Side-chain substitutions in a minibinder against a Plasmodium SNARE protein

The target was a SNARE protein from Plasmodium, possibly a single domain of it.

Target sequence: MIEEENNTVHMEELERLVKNLPNQFNEKSSKCNNNLTSNISQEFYDEKKRAVTDILNKEKKKAYDDIENIKNYVLKNINIINEKNEGIRKQTDILNNERKQNLTCIINLENKIEIIKRMIM

Starting binder sequence: MTDIETYERIISRSDRLQRLYQGLSDEIGADGISPAEERYWASQAAQFGLIKEEAEEALAAVKELES

Predicted starting complex, target first:
Amino acid sequence: MIEEENNTVHMEELERLVKNLPNQFNEKSSKCNNNLTSNISQEFYDEKKRAVTDILNKEKKKAYDDIENIKNYVLKNINIINEKNEGIRKQTDILNNERKQNLTCIINLENKIEIIKRMIM
Amino acid sequence: MTDIETYERIISRSDRLQRLYQGLSDEIGADGISPAEERYWASQAAQFGLIKEEAEEALAAVKELES
């Protein structure tokens, strides 16, 4: 909430600063016929360019940090899902072994029943 | 799940910044006198275009994970 409001205010201020740069650049160009005036106008443009660039670098860093944090969050969730899937696989193996044991028991009982049938004759 | 909103905000801000600096590059480069300054601001716009693309790819991955 507060971060969103701060980012919105920073964006509107940044847009205002950037929109004024062409005016500063044009004043530099229109006054280039005088070496002293040209140096002063160049210093004003360079100062504004530096200020805008510093803000841009902070915006780029913030964006990259946010993207990296979310990518790490996604990777953690993928690992959790993989661990759950491995647990399900292990439980399925346990159930399959119990099924095989039950089938073996059934076969043994069928054999005993056949032996008993032969004894009664 | 604020991660989708965070990526959408990054995408929106990067798109606005890309357009802003491309417009600045176009204005400074209109007379053809300052090609170095034109390229400087176009490079800034391109960097935000790349950030936008990375955020779009990350958002798509999050949506696929949740589907």

All structures and binding outcomes described here came from computational prediction, and none was measured.

1. The starting binder, the first template, received Y to K at position 7, R to E at 13, S to N at 34 and E to V at 37. Predicted affinity fell steeply. In the template, binder R13 and E37 formed salt bridges with target E59 and K49, respectively. Glutamate at 13 would face a like charge, and valine at 37 could form no ion pair. The variant could not be placed reliably, so these explanations remained inferences.

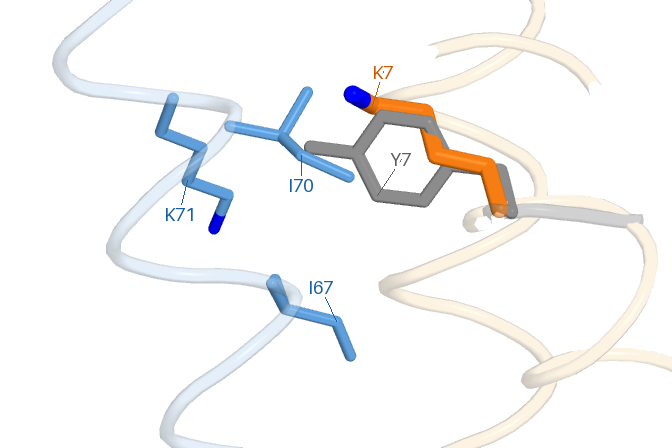
Y to K at position 7, overlaid on the template's pose, with the old side chain gray, the new one orange and target I67, I70 and K71 blue. These views use one predicted model apiece and draw its polar contacts as dashes; the discussion ignores those that don't recur across predictions.

2. The substitutions R to E at position 13, R to K at 16, Q to S at 44 and I to R at 51 were predicted to impair binding. No dependable complex emerged. Besides the charge reversal at 13, serine was probably too short to keep the hydrogen bond from binder Q44 to target K60. Arginine at 51 would also bring positive charge toward that lysine, where isoleucine had offered a nonpolar surface.

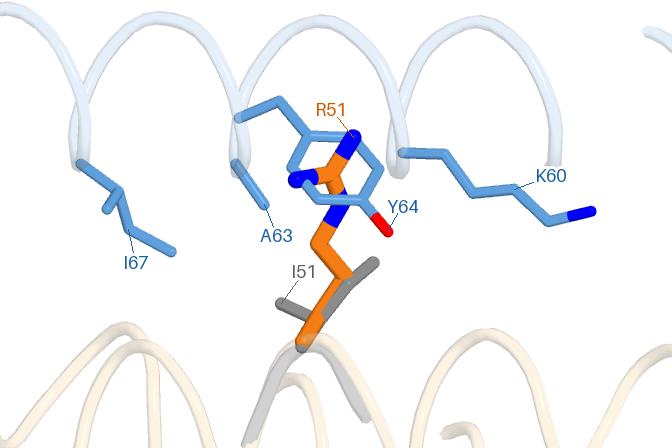
I to R at position 51, overlaid on the template's pose beside target K60, A63, Y64 and I67.

3. Pairing I to V at position 10 with L to D at 65 brought a large predicted loss. Binder I10 had rested against target D66 and I67, and binder L65 against target V74. The variant's placement was uncertain, but aspartate seemed the likelier cause: valine removed only a methylene group, whereas aspartate put a charge against a hydrophobic partner.

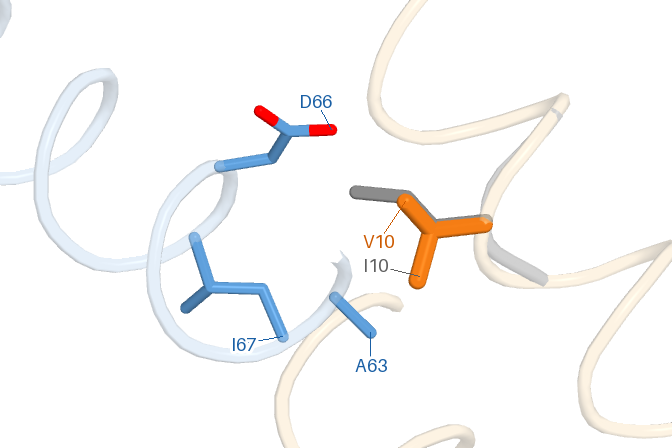
I to V at position 10, superimposed on the template near target A63, D66 and I67.

4. With D to L at position 3 and A to Y at 55, the design ranked lower. Binder D3 had only grazed target I70 and Y73, while the methyl group of binder A55 lay directly against target I67. A tyrosine ring may have been too large for that space, although the model gave no trustworthy arrangement in which to check this.

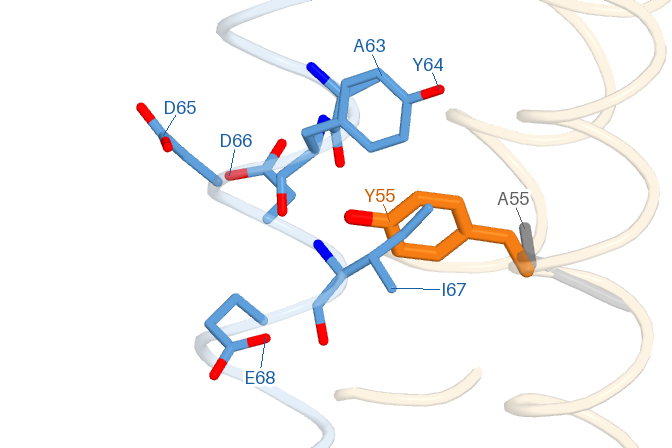
A to Y at position 55, set on the template's pose alongside target residues A63 through E68.

5. This trial combined Y to A at position 7 with D to M at 31, and predicted affinity rose sharply. Binder D31, at the end of the first helix, had lacked a stable partner, whereas methionine lay across target P22, F25 and N26. Its flexible, nonpolar chain plausibly suited the proline and phenylalanine rings. Alanine at 7 gave up tyrosine's hydrogen bond to the backbone of target I67 and only brushed I70, yet binder T6, I10 and I33 gained contacts with target D66, A63 and S29, respectively. Removing the ring may have let the helix settle closer, though neither substitution was tested alone. Both were carried forward in the new template.

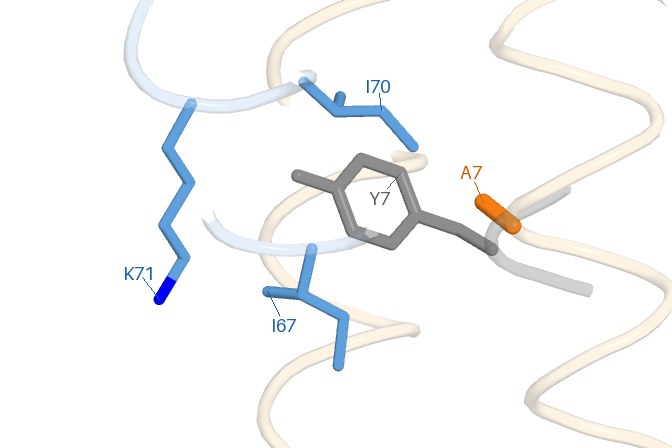
Y to A at position 7, with target I67, I70 and K71.

6. The new template received I to L at position 10, E to Y at 37, E to V at 54 and A to L at 55, a set computed to be strongly unfavorable. The binding geometry was left unresolved. Tyrosine could not reproduce the salt bridge from binder E37 to target K49. The other substitutions all reshaped the surface meeting target I67, which leucine at 55 may have crowded.

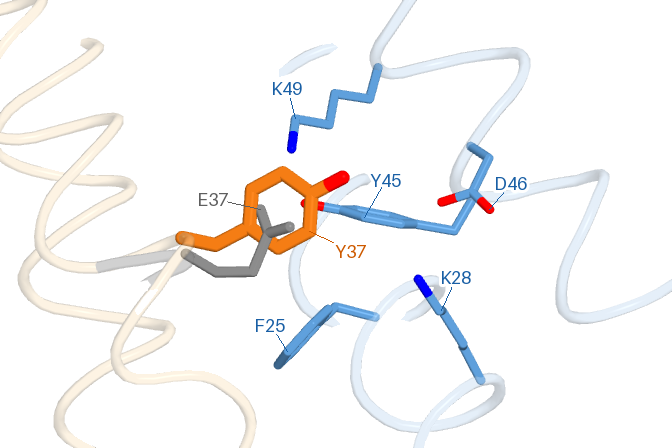
E to Y at position 37, overlaid on the template's pose near target F25, Y45 and K49.

7. A predicted loss followed M to Y at position 1, R to N at 16, I to S at 33 and W to T at 41. Binder W41 had nestled among target L21, K49 and V52 and hydrogen-bonded to Y45, while the much smaller threonine made no lasting contact. The salt bridge from binder R16 to target E15 also vanished, as did the contact of binder I33 with target S29. A new hydrogen bond from binder Y1 to target E4 apparently did not compensate.

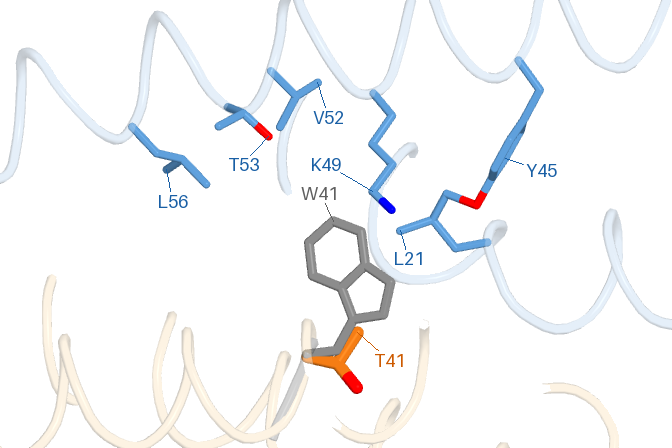
W to T at position 41, with target L21, Y45, K49 and V52.

8. The variant bearing R to K at position 13, L to I at 20, M to L at 31 and E to W at 37 ranked lower. Tryptophan lay against target Y45, D46 and K49 but lacked glutamate's hydrogen bond and salt bridge. Leucine at 31 reached only target P22, and lysine at 13 kept the ion pair with target E59 while leaving M11. Target F25 lost its contacts with binder positions 28, 31 and 37, suggesting that uncovering this ring was part of the cost.

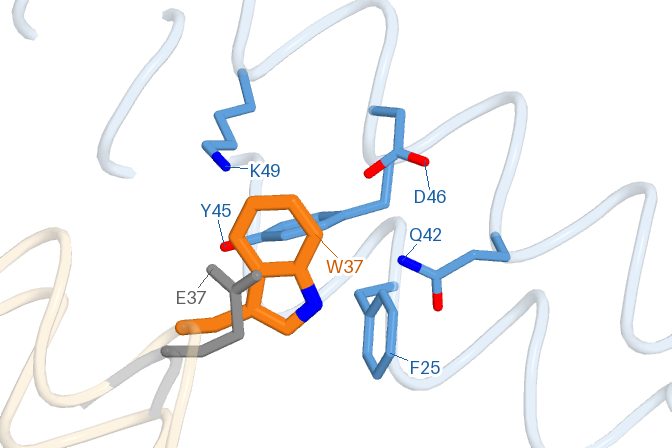
E to W at position 37, with target F25, Y45, D46 and K49.

9. Next came R to T at position 13, L to N at 20, W to Y at 41 and A to I at 55, and predicted affinity fell greatly. Without a credible complex, only the old contacts offered clues. Threonine could not form a salt bridge with target E59, and asparagine put a polar amide beside target V18. Tyrosine might have underfilled the tryptophan site, while branched isoleucine might have crowded target I67.

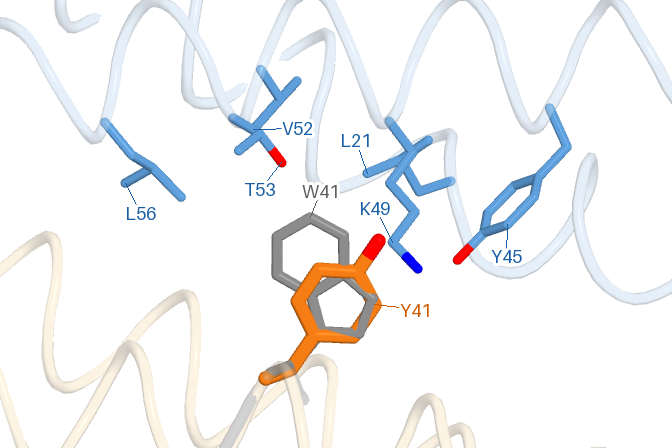
W to Y at position 41, superimposed on the template among target L21, Y45, K49 and V52.

10. Together, E to D at position 37, I to A at 51, A to L at 61 and E to S at 66 were computed to be unfavorable. Aspartate preserved the salt bridge with target K49 but lost the hydrogen bond to Y45 and the contact with F25, suggesting that reach mattered as well as charge. Alanine at 51 still met target Y64, now with a backbone hydrogen bond, but no longer reached K60. Leucine at 61 touched target V74 just as alanine had.

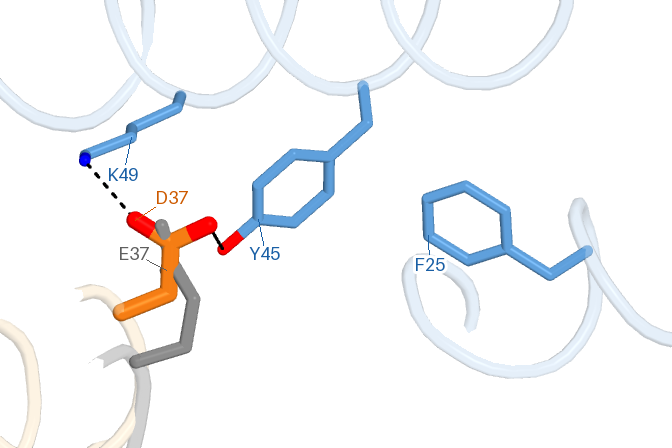
E to D at position 37, with target F25, Y45 and K49.

11. After D to K at position 3 and Y to F at 40, predicted affinity was essentially unchanged. Phenylalanine stayed against target K49 but lacked the hydroxyl that had bonded to T53. Lysine at 3 kept the contact with target I70 and extended to Y73. Either these differences mattered little or they offset each other, and the template was retained.

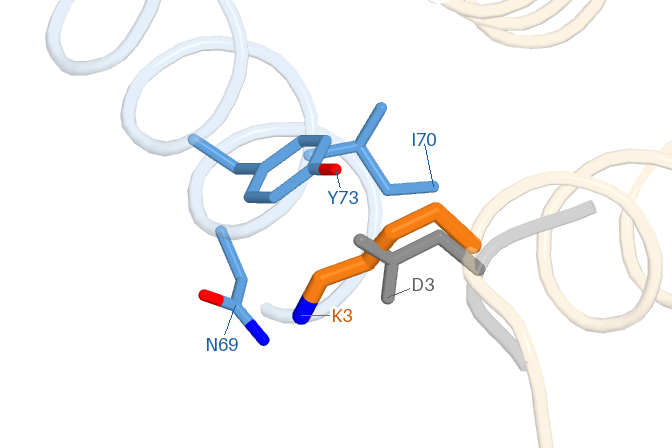
D to K at position 3, with target N69, I70 and Y73.

12. The second helix received E to I at position 37, Q to L at 44, E to L at 54 and L to V at 65, which were predicted to impair binding severely. No well-defined pose resulted. Aliphatic side chains could not replace the polar bonds from binder E37 to target Y45 and K49, or from binder Q44 to target K60. Valine may also have fallen short of target Y73, V74 and N77, which binder L65 had reached.

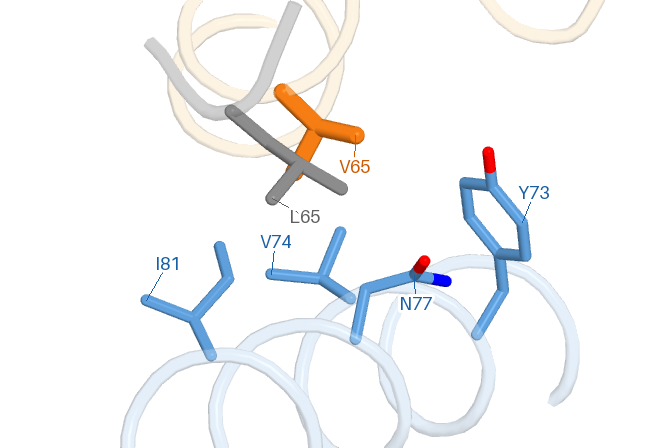
L to V at position 65, set on the template's pose beside target Y73, V74, N77 and I81.

13. Combining M to H at position 1, D to V at 3, A to L at 55 and V to Y at 62 gave a design that ranked far lower. Its position on the target was uncertain. Binder V62 had only skimmed target I70 and V74, so the old contacts said little about the effect of tyrosine. Enlargement of binder A55 had also featured in trials 4, 6 and 9, which pointed to limited room beside target I67 without proving it.

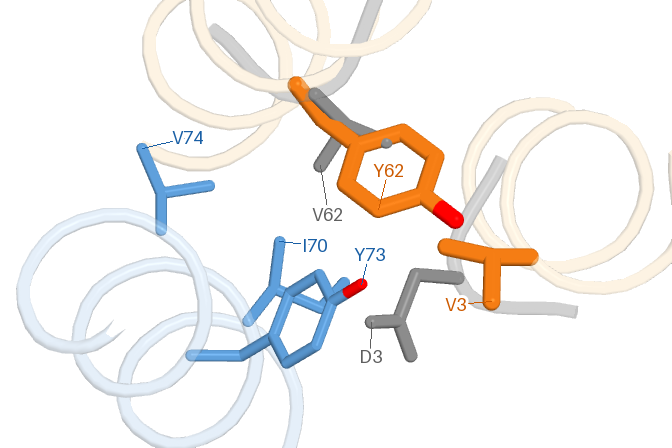
V to Y at position 62 and D to V at 3, overlaid on the template's pose near target I70, Y73 and V74.

14. The pair M to W at position 31 and I to D at 51 produced a large predicted loss. The model did not settle on a reliable complex. A rigid indole may have fitted target P22, F25 and N26 less well than pliant methionine. Aspartate at 51 removed the hydrocarbon that had lain against target K60 and Y64, and burying a carboxylate can be costly even near a lysine.

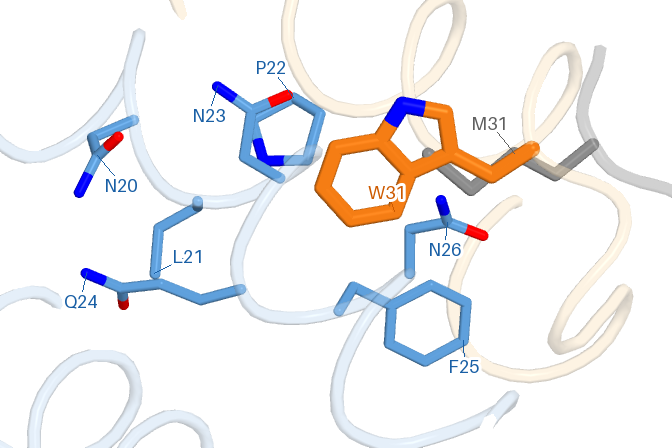
M to W at position 31, superimposed on the template beside target P22, F25 and N26.

15. The substitutions Y to L at position 21, S to A at 25, I to Y at 33 and A to L at 58 were predicted to improve binding. In the binder's loop, I33 had touched only target S29, whereas tyrosine also covered F25 and N26 and hydrogen-bonded to N26. Leucine at 58 added target I67 to alanine's contacts with I70 and K71, although binder A55 and A61 drew away from target I67 and V74. Leucine at 21 kept target V18 and L56 but gave up V52, and binder position 25 remained without a regular partner. The wider coverage from 33 and 58 was a plausible source of the gain, though no substitution was isolated. All four passed into the new template.

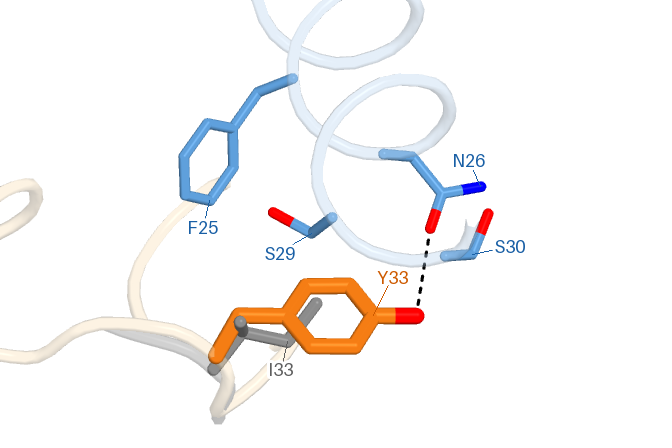
I to Y at position 33, with target F25, N26, S29 and S30.

16. When this template took I to Y at position 10, R to Q at 13, L to M at 21 and E to L at 37, predicted affinity fell. Leucine at 37 touched target F25, Y45 and K49 as glutamate had, but without the hydrogen bond or salt bridge. Glutamine at 13 exchanged the ion pair with target E59 for a hydrogen bond and lost N7 and M11. Methionine kept leucine's partners. The lost charge pairing probably outweighed new hydrogen bonds from binder Y10 to target D66 and the backbone of K62.

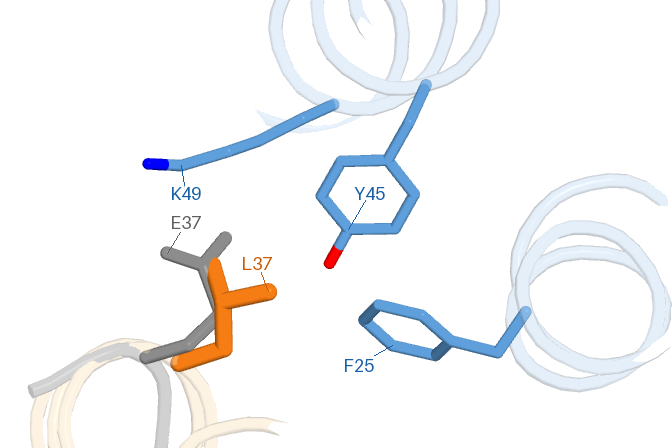
E to L at position 37, with target F25, Y45 and K49.

17. With I to V at position 10 and L to M at 58, the design ranked about level with the template. Valine met target D66 in place of A63 and I67, and methionine kept target I70 and K71 but left I67. Binder E54 lost a salt bridge with target K71, while binder A55 and A61 regained target I67 and V74. These shifts appeared to balance, and neither substitution was kept.

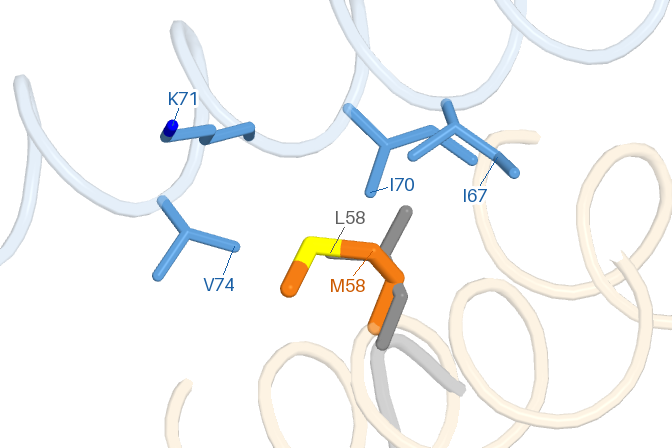
L to M at position 58, with target I67, I70, K71 and V74.

The best design overall came from trial 15 and ranked far higher than the start, with a confidently predicted interface. It carried Y to A at position 7, Y to L at 21, S to A at 25, D to M at 31, I to Y at 33 and A to L at 58.

Final binder sequence: MTDIETAERIISRSDRLQRLLQGLADEIGAMGYSPAEERYWASQAAQFGLIKEEAEELLAAVKELES

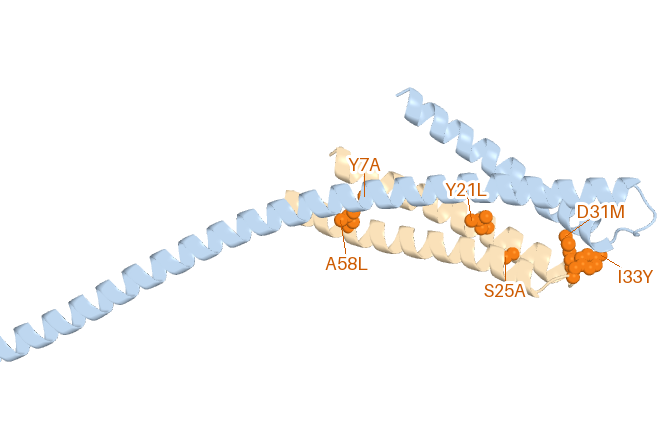
The whole final complex, with the target pale blue, the binder pale orange and side chains that differ from the start as orange spheres.

The predictions favored a binder that laid a long hydrophobic face along the target's helices. Binder L17, L20, L21, L24, W41 and F48 covered the region around target L14, V18, V52 and L56, and binder I51, L58 and L65 continued the face from target Y64 to V74. Around target F25 and N26, the preferred combination was a flexible methionine at binder position 31 and a hydrogen-bonding aromatic at 33. Small residues suited positions 7 and 55, while phenylalanine at 40 and methionine at 58 appeared tolerable.

The predictions also favored long, complementary charged side chains, with binder R13, R16 and E37 facing target E59, E15 and K49, respectively. They argued against replacing those binder residues, shrinking W41, enlarging A55 or placing a charge at 51 or 65. Because substitutions were always made in groups, these preferences were inferred from patterns, of which the most consistent concerned binder R13, E37 and A55.